# A minibinder against the flagellar protein FlgN

The target was the bacterial flagellar protein FlgN.

Target sequence: MQELLNIMRQEVELHEQLISQLQKESEGFGRLRGSELLKLQGEKSRCVRATARLERERIQFVEKLADSWNTKSKELTLSVIIDRTEDEFSKPLQQCFERLKSLVAEIRKIADENALQASGRLKSVESSIRFMSQLQNGPPTYSDAGKLQNGTSTMSRTEA

Starting binder sequence: SKEFKRKLKELKEEKEKTFKENPFSEKQRELLEEKFNLKESAIVNKEIIKMMKAKKERYVGPEAAKRILNGEPDD

Here is the predicted structure of the unmutated complex.
Amino acid sequence: MQELLNIMRQEVELHEQLISQLQKESEGFGRLRGSELLKLQGEKSRCVRATARLERERIQFVEKLADSWNTKSKELTLSVIIDRTEDEFSKPLQQCFERLKSLVAEIRKIADENALQASGRLKSVESSIRFMSQLQNGPPTYSDAGKLQNGTSTMSRTEA
Amino acid sequence: SKEFKRKLKELKEEKEKTFKENPFSEKQRELLEEKFNLKESAIVNKEIIKMMKAKKERYVGPEAAKRILNGEPDD
């Protein structure tokens, strides 16, 4: 049981980090530049991977526990485990569980909001790129040819 | 998560190809960097949302998870 409690406490910490990162992202659309936004995505990605690793560890623990209790692991929810555990572990496990439920809801909310902000910003950026390309690609064949042929005209299939 | 890793890899390859093939003005380069960073943000946030939905199902059971996914409020 101490192992499960340690896993869940680490999950709480990672979810709290993820909220902080999502809040930074929310405030940073249109304000953060280049490497700052990229660095933030790297931090978020590492947190996602660490969370997935902890999830695998928790699943492995629950499978061992299910075997020990002569039951199916899919029937052994966190609520069932907490109800069947000694008070020493039951209370701190319940606290972590309630905290995780709250964090999961908040993360989902902020991630959804950030996705909307990112989508709107992306459309604006793509329009600006398209507009600048149109200015460079005026009437065909000549002034762009020198510059684009050195860099882009060798790409007979320019990627979108 | 395999899909997540694949999408990130594909975006990275697309970005590298884009910048390798063209000399861009400073302004164009800034816009393209922002474009790719925003695309990466969307991929990562979609994975986060997916993980949170899966965790919610596991924590509250299938019946309650259906209500939440359909936009029904908790009591």
């Amino acid at each position: 049981m101490q192992e499960l409690l340690n896993i869940m406490r680490q999950e709480v910490e990672l979810h709290e980090q993820l909220i902080s990162q999502l809040q930074k992202e929310s405030e940073g659309f249109g304000r953060l530049r280049g490497s700052e936004l990229l660095k933030l995505q790297g931090e978020k990605s590492r947190c996602v991977r660490a969370t997935a690793r902890l999830e695998r560890e928790r699943i492995q623990f629950v499978e061992k526990l299910a075997d020990s209790w002569n039951t199916k692991s899919k029937e052994l929810t966190l609520s069932v485990i907490i109800d069947r555990t000694e008070d020493e572990f039951s209370k701190p496990l319940q606290q972590c569980f309630e905290r995780l439920k709250s964090l999961v809801a908040e993360i989902r909310k902020i991630a959804d909001e950030n996705a909307l902000q990112a989508s709107g910003r992306l459309k604006s950026v793509e329009s600006s790129i398209r507009f600048m390309s149109q200015l460079q690609n005026g009437p065909p064949t000549y002034s762009d040819a020198g510059k684009l042929q050195n860099g882009t005209s060798t790409m007979s299939r320019t990627e979108a | 998560s395999k899909e997540f890793k694949r999408k990130l890899k594909e975006l990275k390859e697309e970005k590298e190809k884009t910048f390798k093939e063209n000399p861009f003005s400073e302004k164009q380069r800034e816009l393209l960097e922002e474009k790719f960073n925003l695309k990466e943000s969307a991929i990562v946030n979609k994975e986060i949302i997916k993980m949170m939905k899966a965790k919610k199902e596991r924590y509250v059971g299938p019946e309650a998870a259906k209500r939440i996914l359909n936009g029904e409020p908790d009591d």

All structures described here were computer models of the binder with its target, and all binding outcomes were predicted from them rather than measured.

## The binder's helices and their nonpolar contacts

The first mutant carried L31Y, in the binder's second helix, where Leu31 lay against target Val125, Ser128 and Ile129. In this binder, L31Y was predicted not to alter binding. Tyrosine kept those partners and also reached target Met132. The site apparently had room for a ring but was served as well by leucine, so the starting design remained the running best.

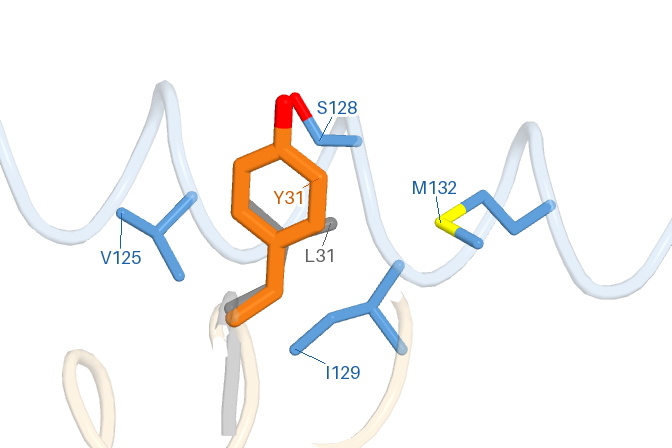
L31Y beside target Val125, Ser128, Ile129 and Met132, with the old side chain in gray, the new one in orange and target residues in blue. Each close-up shows one of several predicted models, with close polar atoms joined by dashes; a bond that most other predictions lack is treated as absent in the text.

K17R exchanged one positive side chain for another in the binder's first helix, where Lys17 had no consistent contact with FlgN. In the K17R variant, the binder's modelled hold on the target was unchanged. Arginine found no lasting partner either, which probably explained the indifference, and the mutation was dropped.

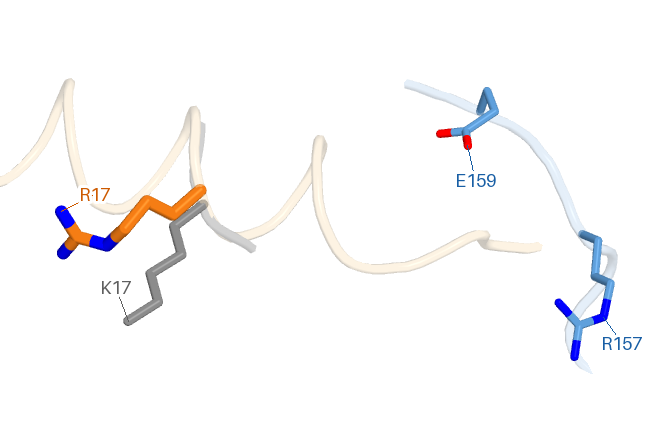
K17R, shown with target Arg157 and Glu159.

L38F enlarged a leucine of the second helix that sat among target Phe29, Ala118, Arg121 and Leu122. The predicted outcome was no change in affinity. Phenylalanine traded Ala118 for target Val125, while binder Leu31 lost Val125 and binder Glu34 lost its salt bridge to Arg121. The ring seemed to redistribute contacts without improving the overall fit, and leucine stayed.

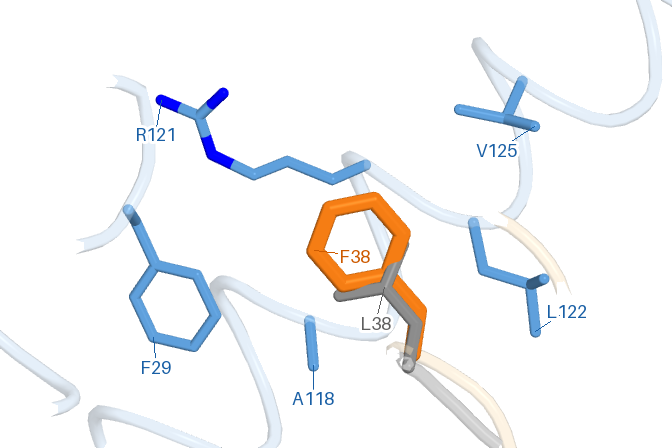
L38F among target Phe29, Ala118, Arg121, Leu122 and Val125.

Farther along that helix, I48V removed a carbon from binder Ile48, which touched target Leu18 and Val48. Computed binding after I48V was on par with that of the running best. The new valine kept Leu18 and met target Ala111 in place of target Val48, and the binder shifted on the target. That movement may have compensated for the shorter side chain. Isoleucine was retained.

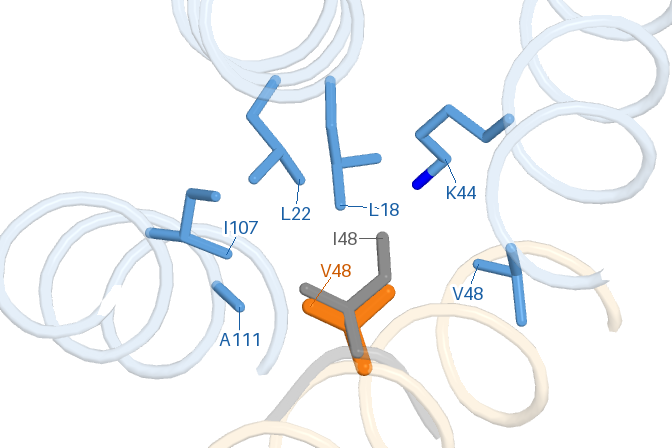
I48V with target Leu18, Leu22, Lys44, Val48, Ile107 and Ala111.

A42I placed a branched, nonpolar side chain in the middle of the second helix, where Ala42 made no regular contact with the target. After A42I, the binder was predicted to bind more tightly. Ile42 rested on target Ala118 and Ser119, and binder Ile48 gained a contact with target Ala111. Small residues facing each other can leave a gap between helices, and isoleucine plausibly filled one here. This mutant became the running best.

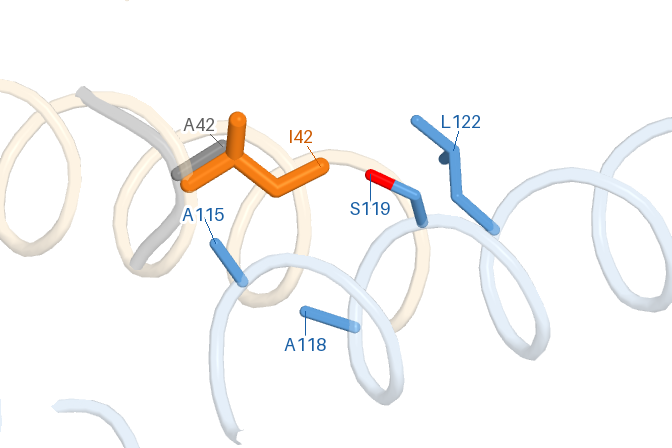
A42I opposite target Ala115, Ala118, Ser119 and Leu122.

## Polar links and packing along the second helix

With Ile42 in place, E34Q neutralized binder Glu34, which formed a salt bridge with target Arg121 and leaned on target Val125. In this binder, E34Q did not alter predicted binding. Glutamine, nearly the same shape as glutamate, kept the Val125 contact without the salt bridge. The charge pair therefore seemed to contribute little, as often happens when water competes for both partners. Glu34 was kept.

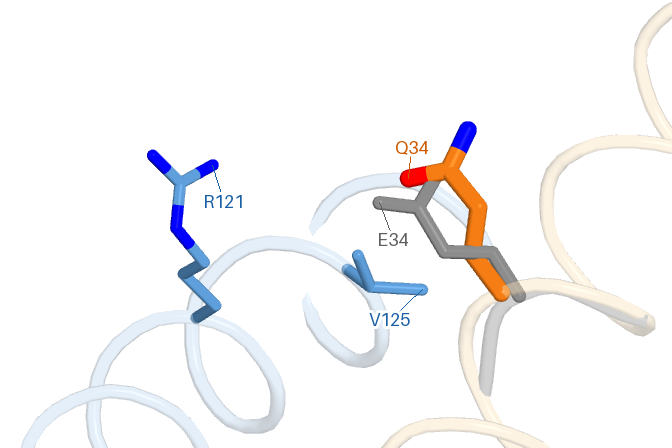
E34Q next to target Arg121 and Val125.

I48V was then tried in the Ile42 background, where binder Ile48 touched target Leu18, Val48 and Ala111. In this variant, the binder's computed grip on the target was unchanged. Valine held on to Leu18 and Ala111 but again lost target Val48, which suggested that this contact was dispensable in either background. The mutation was not carried forward.

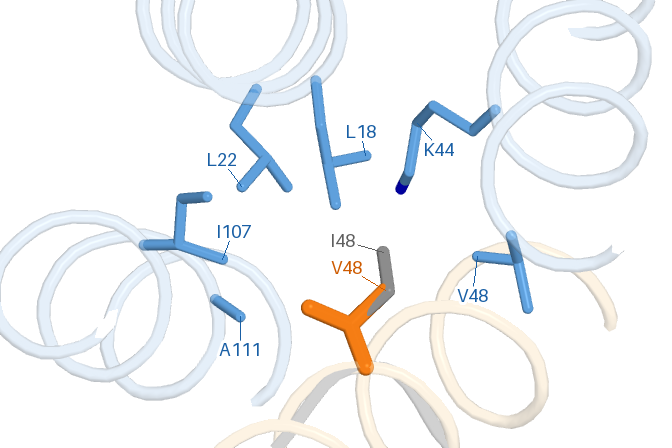
I48V amid target Leu18, Leu22, Lys44, Val48, Ile107 and Ala111.

S41A removed the hydroxyl group of binder Ser41, a residue that hydrogen-bonded to target Glu25. For S41A, the prediction was unchanged affinity. Alanine gave up the bond and settled against target Gln41. An interface hydrogen bond replaces bonds that both groups could make with water, so its net worth may have been small here. Serine remained in the running best.

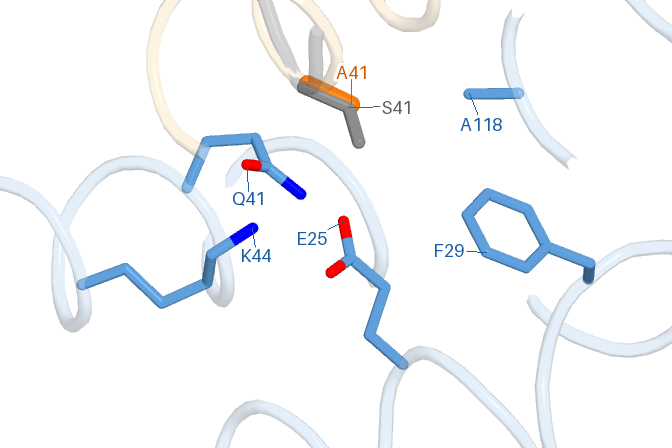
S41A with target Glu25, Phe29, Gln41, Lys44 and Ala118.

## The C-terminal end of the second helix

K56A cut back binder Lys56, which had no persistent target partner in the running best. Predicted binding after K56A was better than that of the running best. Ala56 only grazed target Val104, but its neighbors adjusted. Binder Lys55 gained a hydrogen bond to target His15 and traded its salt bridge with target Glu55 for packing, while binder Arg58 also lay against Glu55.

In the starting design, Lys56 had been close to target Arg108, so removing its positive charge may have eased repulsion, although the contacts did not establish this. K56A was carried forward with A42I.

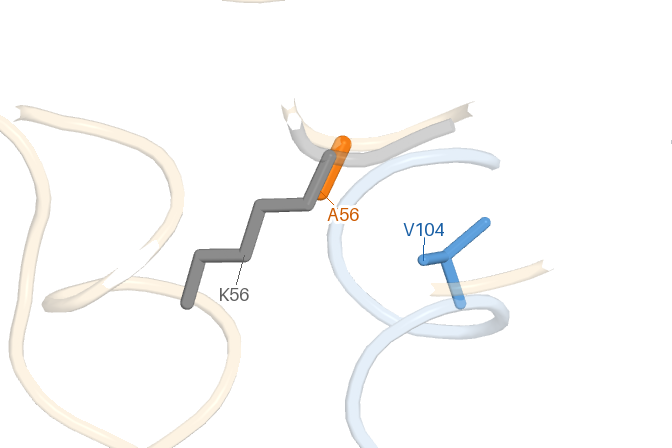
K56A near target Val104.

Y59L replaced binder Tyr59, which touched target Arg58, Leu78, Phe97, Leu100 and Val104 and made backbone hydrogen bonds with target Leu78 and Ser79. After Y59L, the binder was expected to bind as before. Leucine retained only Phe97 and Leu100, while binder Val60 reached target Lys101 and binder Lys55 recovered its salt bridge to target Glu55. The retained nonpolar patch may have been what mattered, or the neighbors may have made up the loss. Tyrosine stayed.

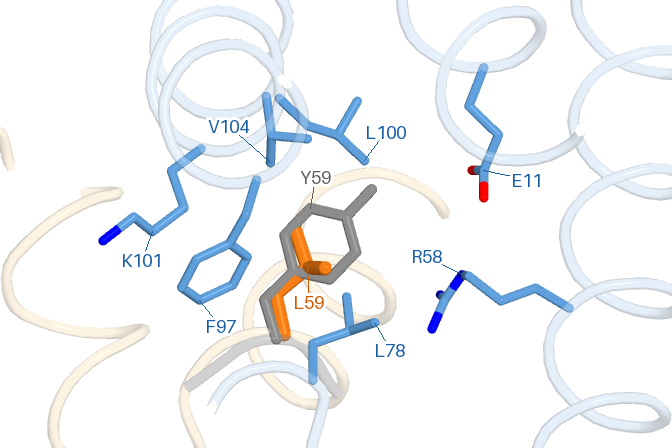
Y59L with target Arg58, Leu78, Phe97, Leu100, Lys101 and Val104.

## The N-terminal half of the second helix and outlying positions

L38W put the largest aromatic side chain in place of binder Leu38, which now contacted target Phe29, Ala118, Arg121, Leu122 and Val125. In this binder, L38W made no difference to modelled binding. Tryptophan reached target Leu37, let go of Val125 and kept the rest. Together with L38F, this suggested an accommodating site where leucine already supplied enough nonpolar surface, and the running best stood.

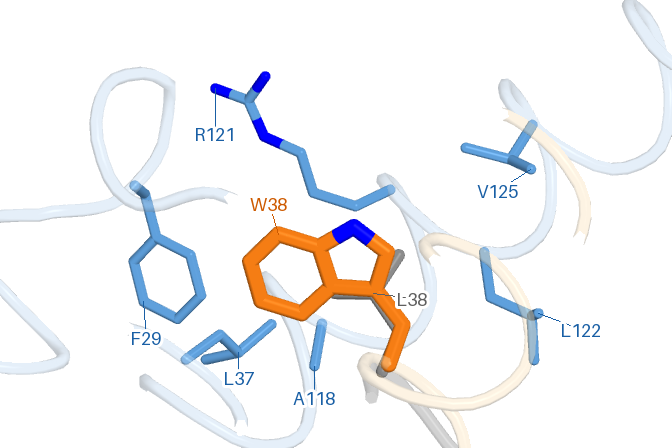
L38W among target Phe29, Leu37, Ala118, Arg121, Leu122 and Val125.

The next mutant combined F4L, L32Y and G61R. Binder Phe4, in the first helix, brushed target Ser45 and Val48; Leu32, in the second, lay on target Ile129; and Gly61, in a loop, just reached target Thr77. In this variant, the binder's predicted hold on the target was stronger, and all three mutations joined the running best.

Tyr32 still lay on Ile129, whereas neither Leu4 nor Arg61 had a stable target contact. Elsewhere, binder Leu31 gained target Met132 and binder Ile49 lost target Arg108, among other adjustments. These contacts offered no clear explanation, and no single mutation could be credited because none was tried alone.

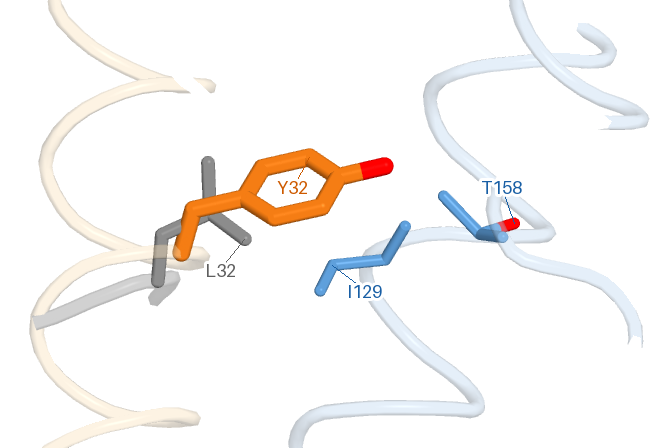
L32Y, shown with target Ile129 and Thr158.

E34K reversed the charge of binder Glu34, still paired with target Arg121 and resting on target Val125. The computed outcome was no change in affinity. Lysine lost the salt bridge and kept Val125, just as glutamine had. All three side chains have a hydrocarbon stem, which perhaps mattered more here than the charge at the tip. Glutamate was again retained.

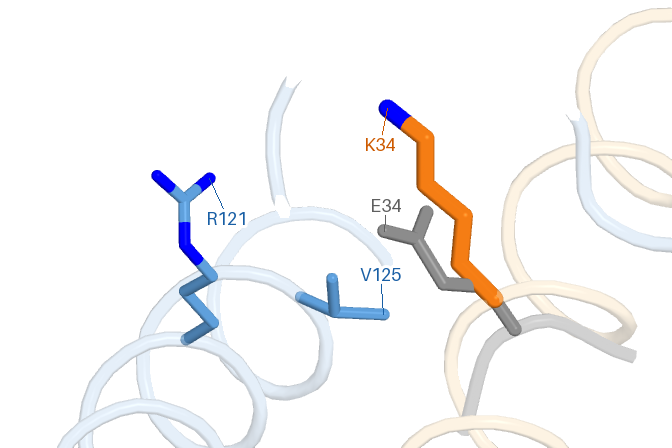
E34K beside target Arg121 and Val125.

## The face toward target Glu25, Gly34 and Lys44

V44K introduced a long, charged side chain at binder Val44, which sat against target Lys44. Modelled binding after V44K matched that of the running best. The new lysine hydrogen-bonded to target Ser45 instead, while binder Ile48 lost target Leu18 and binder Met52 lost target His15. Its flexibility may have let it avoid the like charge, with gains and losses roughly cancelling. Valine stayed.

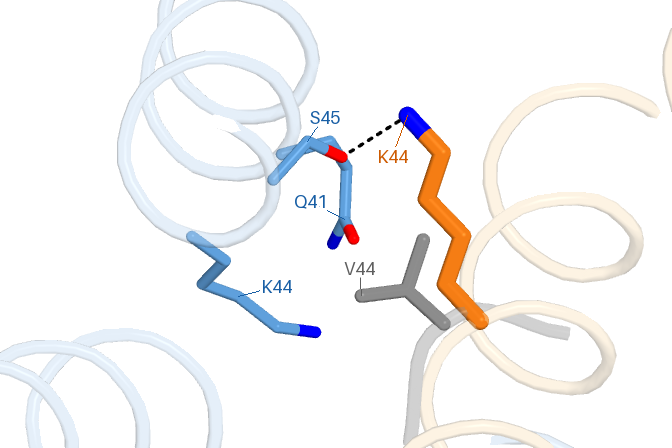
V44K with target Gln41, Lys44 and Ser45.

L8H, S41L and M52L were made together. Binder Leu8, in the first helix, lightly touched target Ser45; Ser41 hydrogen-bonded to target Glu25; and Met52 nestled among target His15, Val104, Ile107 and Arg108. After these mutations, the binder was predicted to bind more loosely, and the set was discarded.

His8 still only skimmed Ser45. Leu41 lost the hydrogen bond and pressed against target Glu25, Phe29, Gln41 and Ala118, while Leu52 no longer reached His15. Since S41A had been tolerated, the missing bond alone was an unlikely cause. Leucine may have crowded the charged Glu25, or fitted less well than flexible methionine at position 52, but the effects could not be separated.

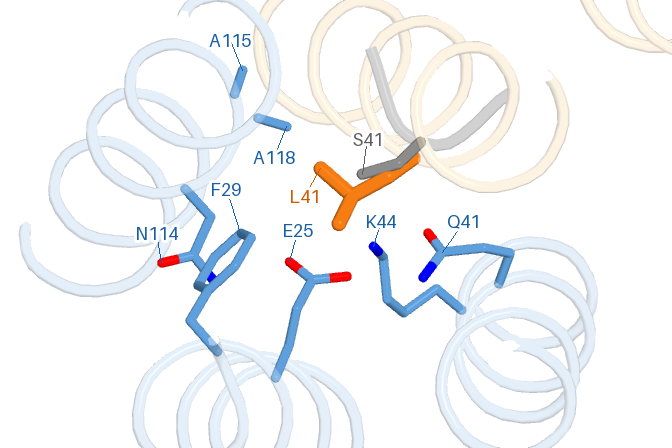
S41L among target Glu25, Phe29, Gln41, Lys44, Asn114, Ala115 and Ala118.

N37R lengthened binder Asn37, which touched target Gly34 and hydrogen-bonded to its backbone. In this binder, N37R left predicted binding as it was. Arginine lost the bond but lay along target Gly34 and Leu38, so added packing possibly balanced the loss. Asparagine was kept.

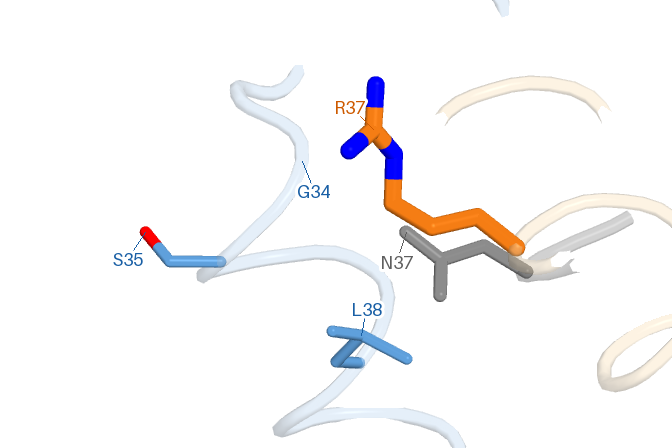
N37R alongside target Gly34, Ser35 and Leu38.

## The whole interface

The best design overall carried F4L, L32Y, A42I, K56A and G61R, and its predicted binding was far better than that of the starting design.

Final binder sequence: SKELKRKLKELKEEKEKTFKENPFSEKQRELYEEKFNLKESIIVNKEIIKMMKAKAERYVRPEAAKRILNGEPDD

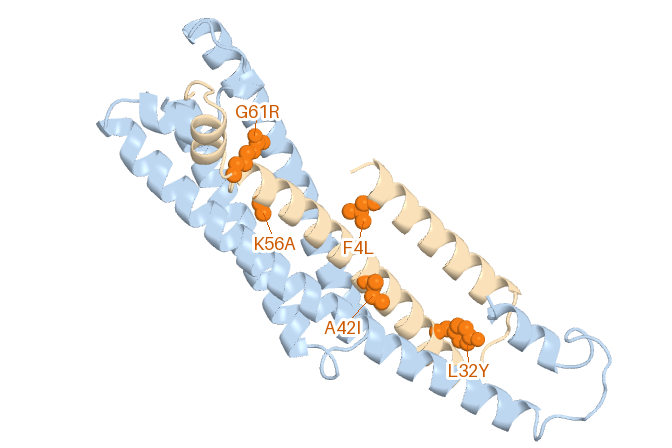
The final complex, with the target in pale blue, the binder in pale orange and side chains that differ from the start as orange spheres.

The predictions favored a binder that laid a long, largely nonpolar stripe of its second helix against FlgN. Binder Leu31 and Tyr32 covered target Ile129, Leu38 sat by target Phe29 and Leu122, and Ile48 and Ile49 met target Ala111. Binder Met52 lay on target Val104 and Ile107, and Tyr59 on target Phe97 and Leu100. The clearest preferences were for a branched, nonpolar side chain at binder position 42, opposite small target residues, and for a small, neutral one at 56. F4L, L32Y and G61R were supported only as a group.

Leucine or an aromatic residue served equally in the models at binder positions 31, 38 and 59, as did isoleucine or valine at 48, so extra bulk at sites already in contact earned nothing. The polar links at 34, 37 and 41 could each be given up, and position 44 accepted lysine. The predictions argued against lysine at 56 and against combining L8H, S41L and M52L, leaving a small side chain at 41 and methionine at 52 as the cautious choices.